# Changing a minibinder against MntR, one residue at a time

A histidine sat in the middle of the site on MntR, a bacterial transcriptional regulator, with hydrophobic side chains beside it and charged ones around the rim. A helical minibinder of 66 residues was modelled across this surface. All structures and binding effects described here are model predictions, and experiments might show something different.

Target sequence: MNLSKSFEDYLETIYLIKKLNGVVRVKNVAKDLDVSMPSVTGAVKKLAGIDLVIYEKYGLIKLTKKGEKLAKEVYKKHEALFVFLTKFLGVTKEVALKEACAIEHDISDSTLKKLKKFIARR

Starting binder: MDEKVLEELRKMPPAKQEMYIIFLARAEYYEQKGIPYNFDDDDIAYLLKTSPEFREIYNKIKKAVQ

Here is the predicted structure of the unmutated complex.
């Protein structure tokens, strides 16, 4: 399933809050993405419509199994690119922060998978 | 930490900033231990909970960004 980059950002943010704090609420996501709470609610309802999240009373958000898998994939894409640039190519951290984000938008999932395998063998 | 790195982090939305703070802390932690970078995602919550060394690195970066 191909998600828009905006929806990938929502899933990734929900996943990170879950991993760090356990409980995910609309207000936490709004703060962390620097967007309005109505925008979060709209995005979360759309993600719920495709079985990636569960939207509950009092602004509570949960990931489905499918949603967590996709969120983890998006998170891992960012990590693999950042580690490759800094650790394996010796790109400065400043430059890697900029370029990891830019490359992430354009790199295919198949290329990224090969990149992850390359990093793991070292 | 290099001020140029901190300035790039500050430009990011808080969610991305947090994510890259975690990546930076993991990189420093594994370097200090002399072990390869570990991509096992389940380690992040575990390291924050159980490792004073990781928490110190993570908190130092987080405070420096703010």
């Amino acid at each position: 399933m191909n998600l828009s980059k905006s929806f990938e950002d929502y899933l990734e943010t929900i996943y990170l809050i879950k991993k760090l704090n356990g409980v995910v609420r609309v207000k936490n996501v709004a703060k962390d993405l620097d967007v309005s709470m109505p925008s979060v609610t709209g995005a979360v309802k759309k993600l719920a419509g495709i079985d990636l999240v569960i939207y509950e009373k009092y602004g509570l958000i949960k990931l489905t199994k499918k949603g967590e898998k996709l969120a983890k994939e998006v998170y891992k894409k960012h990590e693999a690119l950042f580690v490759f640039l800094t650790k394996f190519l010796g790109v400065t951290k400043e430059v890697a922060l900029k370029e990891a984000c830019a490359i992430e938008h354009d790199i295919s999932d198949s290329t990224l998978k090969k990149l992850k395998k390359f990093i793991a063998r070292r | 930490m290099d001020e140029k790195v901190l300035e790039e982090l500050r430009k990011m939305p808080p969610a991305k900033q947090e994510m890259y703070i975690i990546f930076l802390a993991r990189a420093e932690y594994y370097e200090q231990k002399g072990i390869p970078y570990n991509f096992d995602d389940d380690d992040i919550a575990y390291l924050l909970k159980t490792s004073p060394e990781f928490r110190e690195i993570y908190n130092k970066i987080k405070k420096a960004v703010q």

That histidine was the target's His78. The binder's second helix brought Lys16, Met19, Tyr20 and Phe23 up against it. The binder's first helix lay along target Lys93, Glu94, Leu97 and Lys98, while its loop residues Tyr37 and Phe39 reached target Glu79 and Val83. Each trial made one change to the parent sequence, meaning the best design up to that point, and was compared with it.

## Tyr20 to Leu

Once Tyr20 to Leu was introduced, the design became a weaker binder in the prediction, and the change was dropped. The tyrosine had hydrogen-bonded to target His78 and rested against Phe82, Leu97, Ala100 and Cys101. Leucine reached only His78 and Leu97, and the salt bridge from binder Glu8 to target Lys98 also went. The smaller side chain probably could replace neither the ring nor its polar tip.

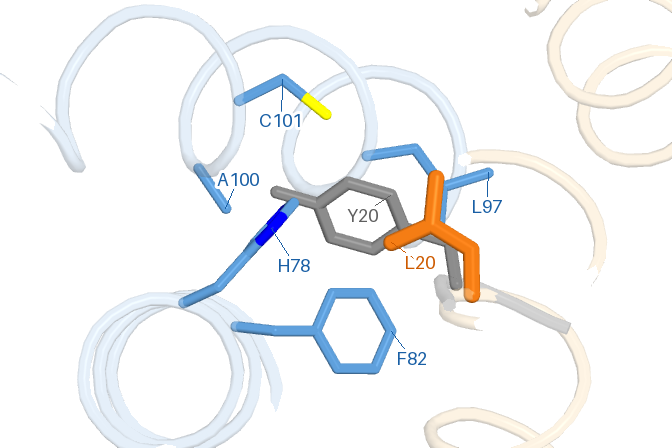
Tyr20 to Leu, with the old side chain in gray, the new one in orange, and target His78, Phe82, Leu97, Ala100 and Cys101 in blue. The close-ups each come from a single predicted structure, whose polar contacts are dashed; the text follows the consensus of the predictions, so the two can differ.

## Arg26 to Lys

Following Arg26 to Lys, the complex was predicted to be more stable, and this variant became the parent sequence. Like the arginine, this second-helix lysine paired with target Glu79 while sitting near the positive charge of target Lys76. The difference lay in the binder's loop, where Asp42 gained a salt bridge to that Lys76, though it also approached the like-charged Glu79. The benefit may therefore have been indirect.

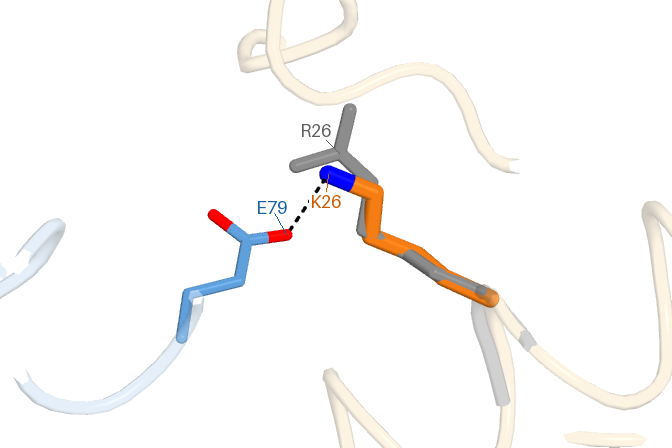
Arg26 to Lys, beside target Glu79.

## Asn38 to Asp

With Asn38 to Asp in place, the model engaged the target about as well as the parent sequence did. Neither residue made a lasting contact from this loop position, so the new charge had no evident partner. Asn38 stayed.

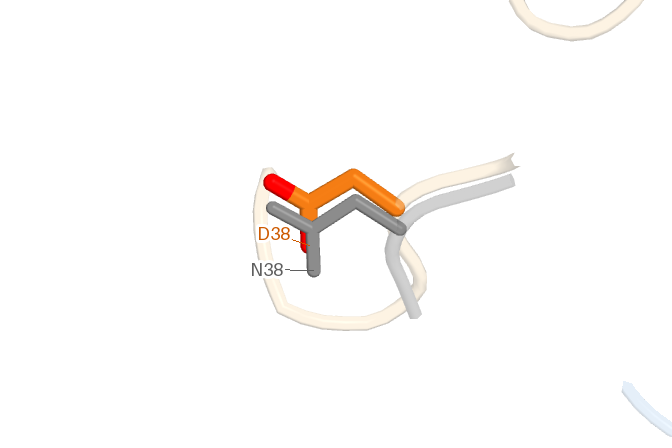
Asn38 to Asp, with no target residue near enough to draw.

## Lys33 to Arg

Once Lys33 to Arg was made, predicted binding was neither tighter nor weaker. The swap preserved the charge at a second-helix position that had no steady hold on the target before or after. It was not kept.

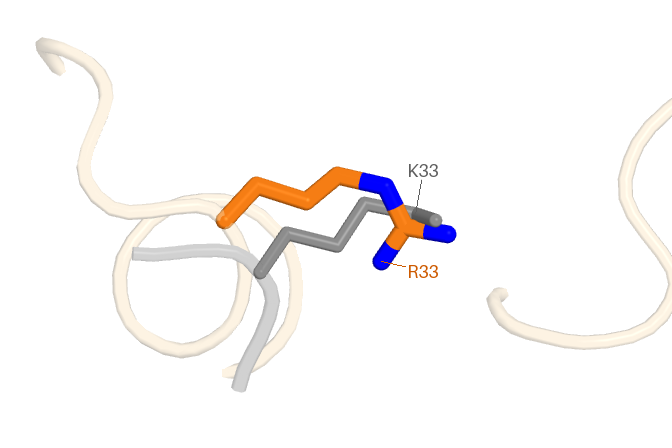
Lys33 to Arg, with no target residue within drawing distance.

## Ala15 to Trp

Following Ala15 to Trp, the modelled complex was about equally stable, so alanine remained. Near the start of the second helix, it had touched target Thr13 and Asp32, with a main-chain hydrogen bond to the latter. Tryptophan kept these and spread onto target Asp9, Glu12 and Leu33. However, binder Glu18 came away from target Leu16, and binder Met19 from target Glu12, which may have offset the gain.

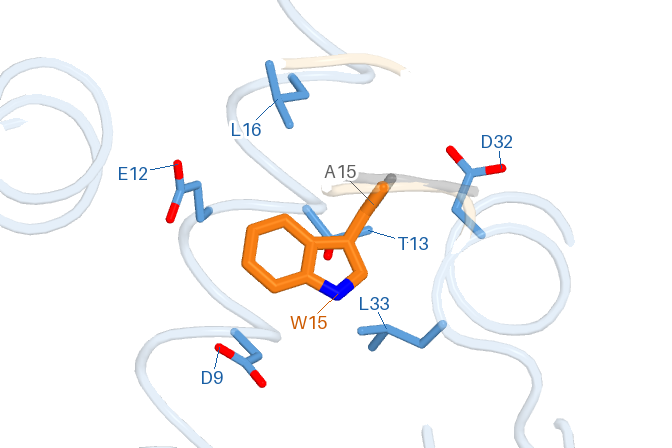
Ala15 to Trp, among target Asp9, Glu12, Thr13, Leu16, Asp32 and Leu33.

## Glu8 to Asp

With Glu8 to Asp in place, the target was predicted to be held about as well as before, and Glu8 was retained. The shorter acid on the first helix lost its packing and salt bridge with target Lys98 but stayed near the negative Glu94. Contacts around binder Pro13 to Ala15 also rearranged. The salt bridge seemed dispensable, as exposed ion pairs often are.

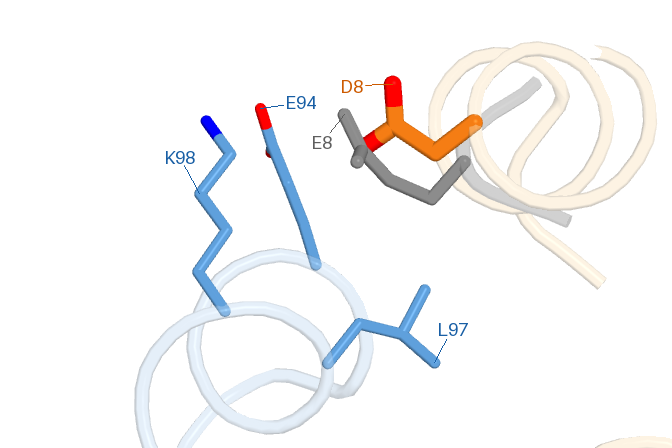
Glu8 to Asp, with the old binder overlaid on the new pose near target Glu94, Leu97 and Lys98.

## Asp42 to Glu

Once Asp42 to Glu was introduced, computed binding stayed much the same, and the change was set aside. The loop aspartate had formed salt bridges with target Lys72 and Lys76 and a backbone hydrogen bond to Lys19. Glutamate lost all of these but also escaped the like charge of target Glu79, while binder Ile44 settled against target Tyr15 and Tyr75. These effects may have cancelled.

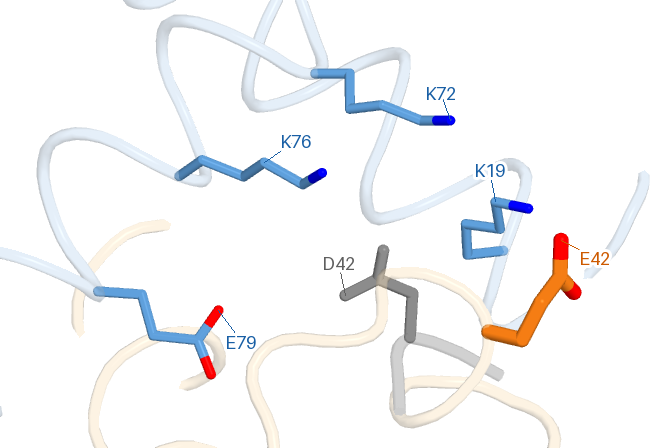
Asp42 to Glu, with target Lys19, Lys72, Lys76 and Glu79.

## Ala15 to Phe

Following Ala15 to Phe, the predicted stability of the complex was essentially unchanged, and Ala15 again stayed. The ring preserved alanine's contacts and added target Asp9, Glu12 and Leu33. As with tryptophan, covering this largely acidic patch with an aromatic group apparently bought little, perhaps because carboxylates are costly to strip of water.

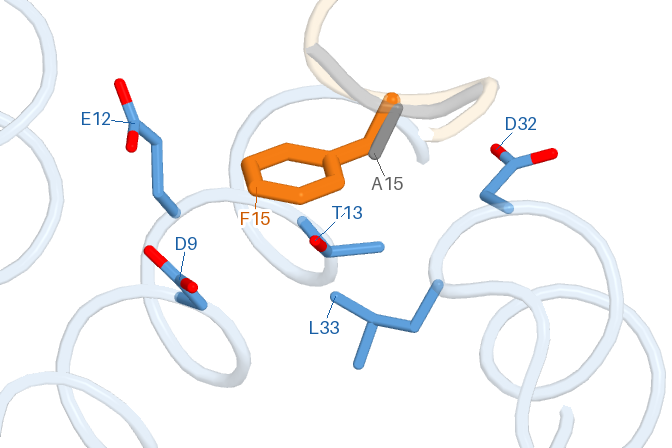
Ala15 to Phe, against target Asp9, Glu12, Thr13, Asp32 and Leu33.

## Ile44 to Ala

With Ile44 to Ala in place, the binder was predicted to engage the target better than the parent sequence, and the change was carried forward. The third-helix isoleucine had leaned on target Leu20, whereas alanine made no persistent contact. Elsewhere, binder Ala15 moved from target Thr13 to Leu16 and Ile17, binder Pro13 replaced Pro14 against target Asp32, and binder Glu8 stopped packing against target Lys98. Removing bulk may have let the binder reseat, but the contacts do not clearly explain the gain.

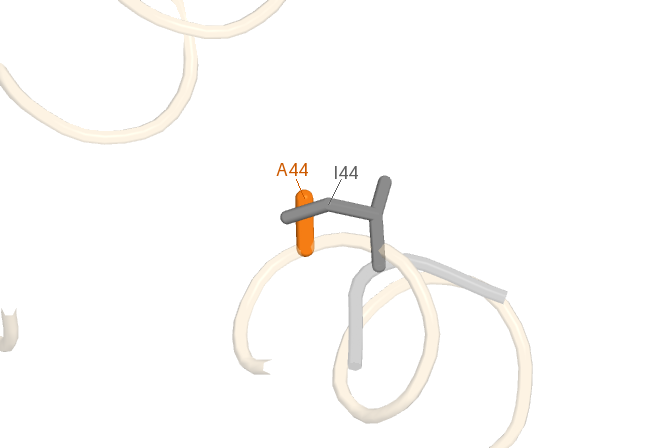
Ile44 to Ala, with the old binder overlaid on the new pose and no target residue close enough to show.

## Tyr20 to Phe

Once Tyr20 to Phe was made, the design was expected to bind more weakly, so tyrosine stayed. In this parent sequence it hydrogen-bonded to target His78 and to the backbone of Leu97. Phenylalanine nestled among target Phe82, Leu97, Ala100 and Cys101 but could make neither bond. Since the side chains differ only by a hydroxyl, that group probably helped anchor the ring.

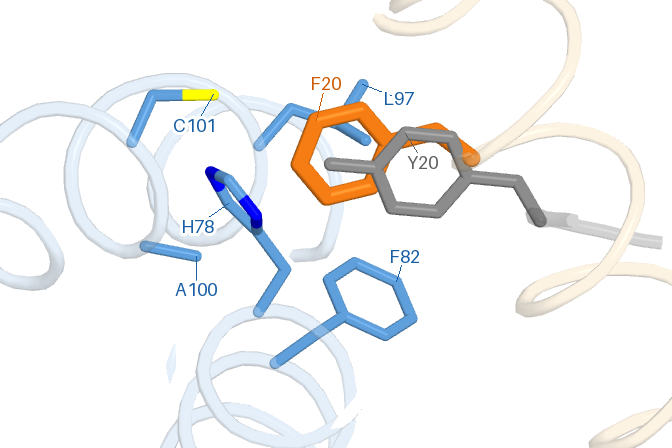
Tyr20 to Phe, among target His78, Phe82, Leu97, Ala100 and Cys101.

## Tyr20 to Arg

Following Tyr20 to Arg, the computed complex was less stable, and the change was discarded. Arginine kept a hydrogen bond to target His78 and contact with Leu97, but lost the packing against His78 and Phe82 and the bond to the Leu97 backbone. A hydrogen bond alone was apparently not enough: the pocket seemed to favor ring and hydroxyl together.

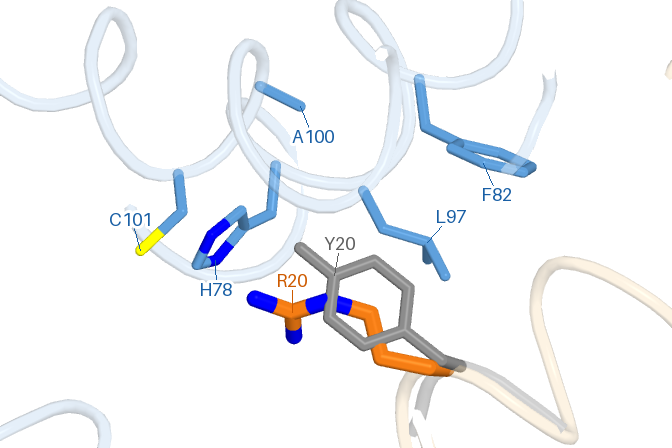
Tyr20 to Arg, with target His78, Phe82, Leu97, Ala100 and Cys101.

## Phe23 to Tyr

With Phe23 to Tyr in place, predicted engagement of the target was far worse than with the parent sequence, which was retained. Both rings lay against target Tyr75, His78, Glu79 and Phe82, and tyrosine even added hydrogen bonds to the backbone of Tyr75 and Glu79. The contacts alone do not account for so large a loss. Possibly, burying a hydroxyl against the target helix cost more than those bonds repaid.

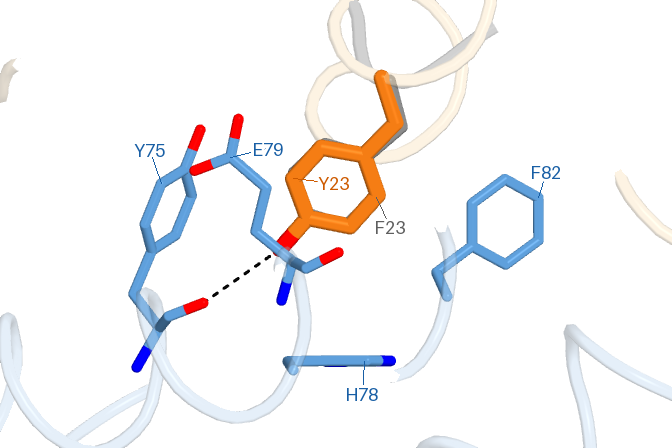
Phe23 to Tyr, against target Tyr75, His78, Glu79 and Phe82.

## Phe23 to Asn

Once Phe23 to Asn was introduced, modelled binding weakened, and Phe23 was kept. Asparagine hydrogen-bonded to target Tyr75 and touched Glu79, but no longer reached His78 or Phe82. Taken with the tyrosine result, this suggested a position suited to a fully nonpolar ring.

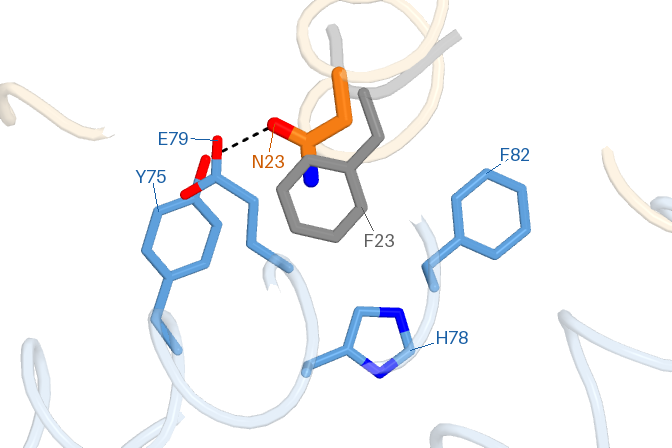
Phe23 to Asn, with target Tyr75, His78, Glu79 and Phe82.

## Lys16 to Tyr

Following Lys16 to Tyr, the complex was predicted to be about as stable as before, so lysine remained. In this parent sequence it only grazed target Leu16, His78 and Cys101. Tyrosine lay against target Thr13 and Leu16 and hydrogen-bonded to the threonine. Why the closer fit brought no benefit was not evident.

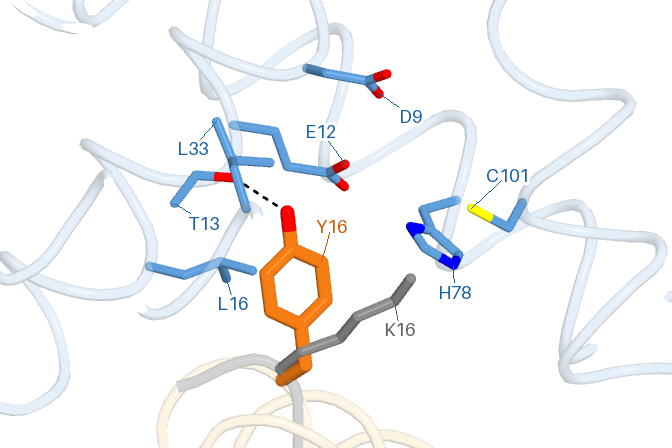
Lys16 to Tyr, with nearby target residues including Thr13, Leu16, His78 and Cys101.

## Leu9 to Glu

With Leu9 to Glu in place, the model engaged the target far worse than the parent sequence did, and the change was rejected. Glutamate still lay against target Leu97, putting a charge where leucine had offered a hydrophobic surface. On the same helix, binder Lys4 and Val5 lost their respective contacts with target Glu94 and Lys93. The poorly accommodated charge probably unsettled this helix, and new contacts at target Asp32 and Leu33 did not make up for it.

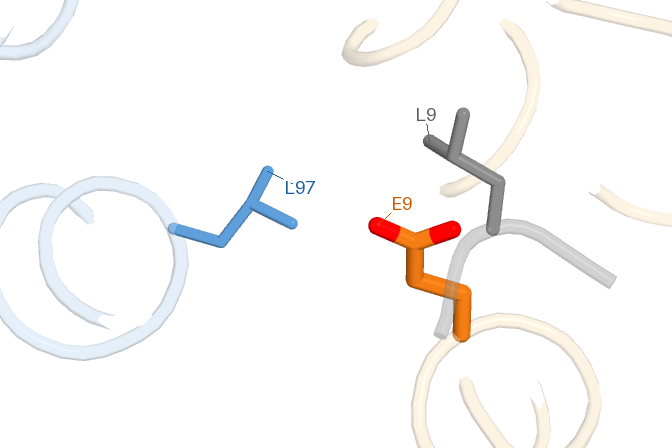
Leu9 to Glu, beside target Leu97.

## Glu18 to Ala

Once Glu18 to Ala was made, the design became a tighter binder in the prediction and took over as the parent sequence. The second-helix glutamate had rested on target Leu20, whereas alanine merely brushed target Leu16. Binder Glu8 gained packing against target Leu97 and Lys98, and binder Pro14 met target Leu33, while binder Pro13 left target Asp32 and binder Ala15 left target Leu16 and Ile17. Taking an acid away from a leucine patch plausibly helped, though the shifted pose may also have contributed.

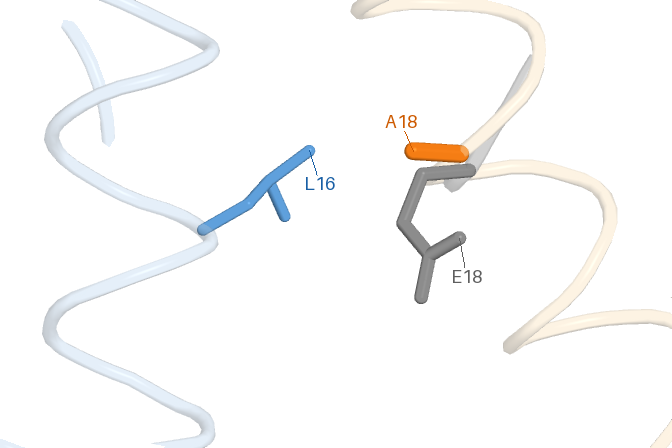
Glu18 to Ala, with the old binder overlaid on the new pose near target Leu16.

## The design with Glu18 to Ala, Arg26 to Lys and Ile44 to Ala

The best design combined these three changes. It was predicted to bind far better than the starting binder, and its interface was modelled with confidence.

Final binder: MDEKVLEELRKMPPAKQAMYIIFLAKAEYYEQKGIPYNFDDDDAAYLLKTSPEFREIYNKIKKAVQ

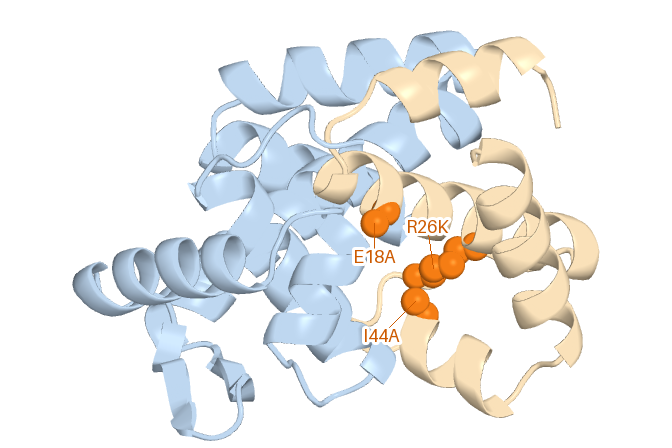
The whole final complex, with the target in pale blue, the binder in pale orange and the side chains that differ from the start as orange spheres.

## What MntR wants from a binder

The predictions favored an aromatic core on the binder's second helix, set against target His78 and Phe82. Binder position 20 did best as tyrosine, which combined ring packing with a hydrogen bond to the histidine, while position 23 did best as phenylalanine, with no polar tip. On the first helix, position 9 favored hydrophobic leucine against target Leu97.

Around this core, binder position 26 favored lysine over arginine opposite target Glu79. Binder Met19, Tyr37 and Phe39 added packing, and binder Asp41 ended up paired with target Lys72 and Lys76, although none of these positions was varied. Alanine was preferred at binder positions 18 and 44, leaving binder Ile22 and Leu48 to cover target Leu20.

The predictions gave no reward for aromatic bulk at binder positions 15 and 16, or for conservative swaps at 8, 33, 38 and 42. They argued against giving up the ring or hydroxyl at position 20 or the ring at 23, and most strongly against a hydroxyl on that ring at position 23 or an acid at position 9.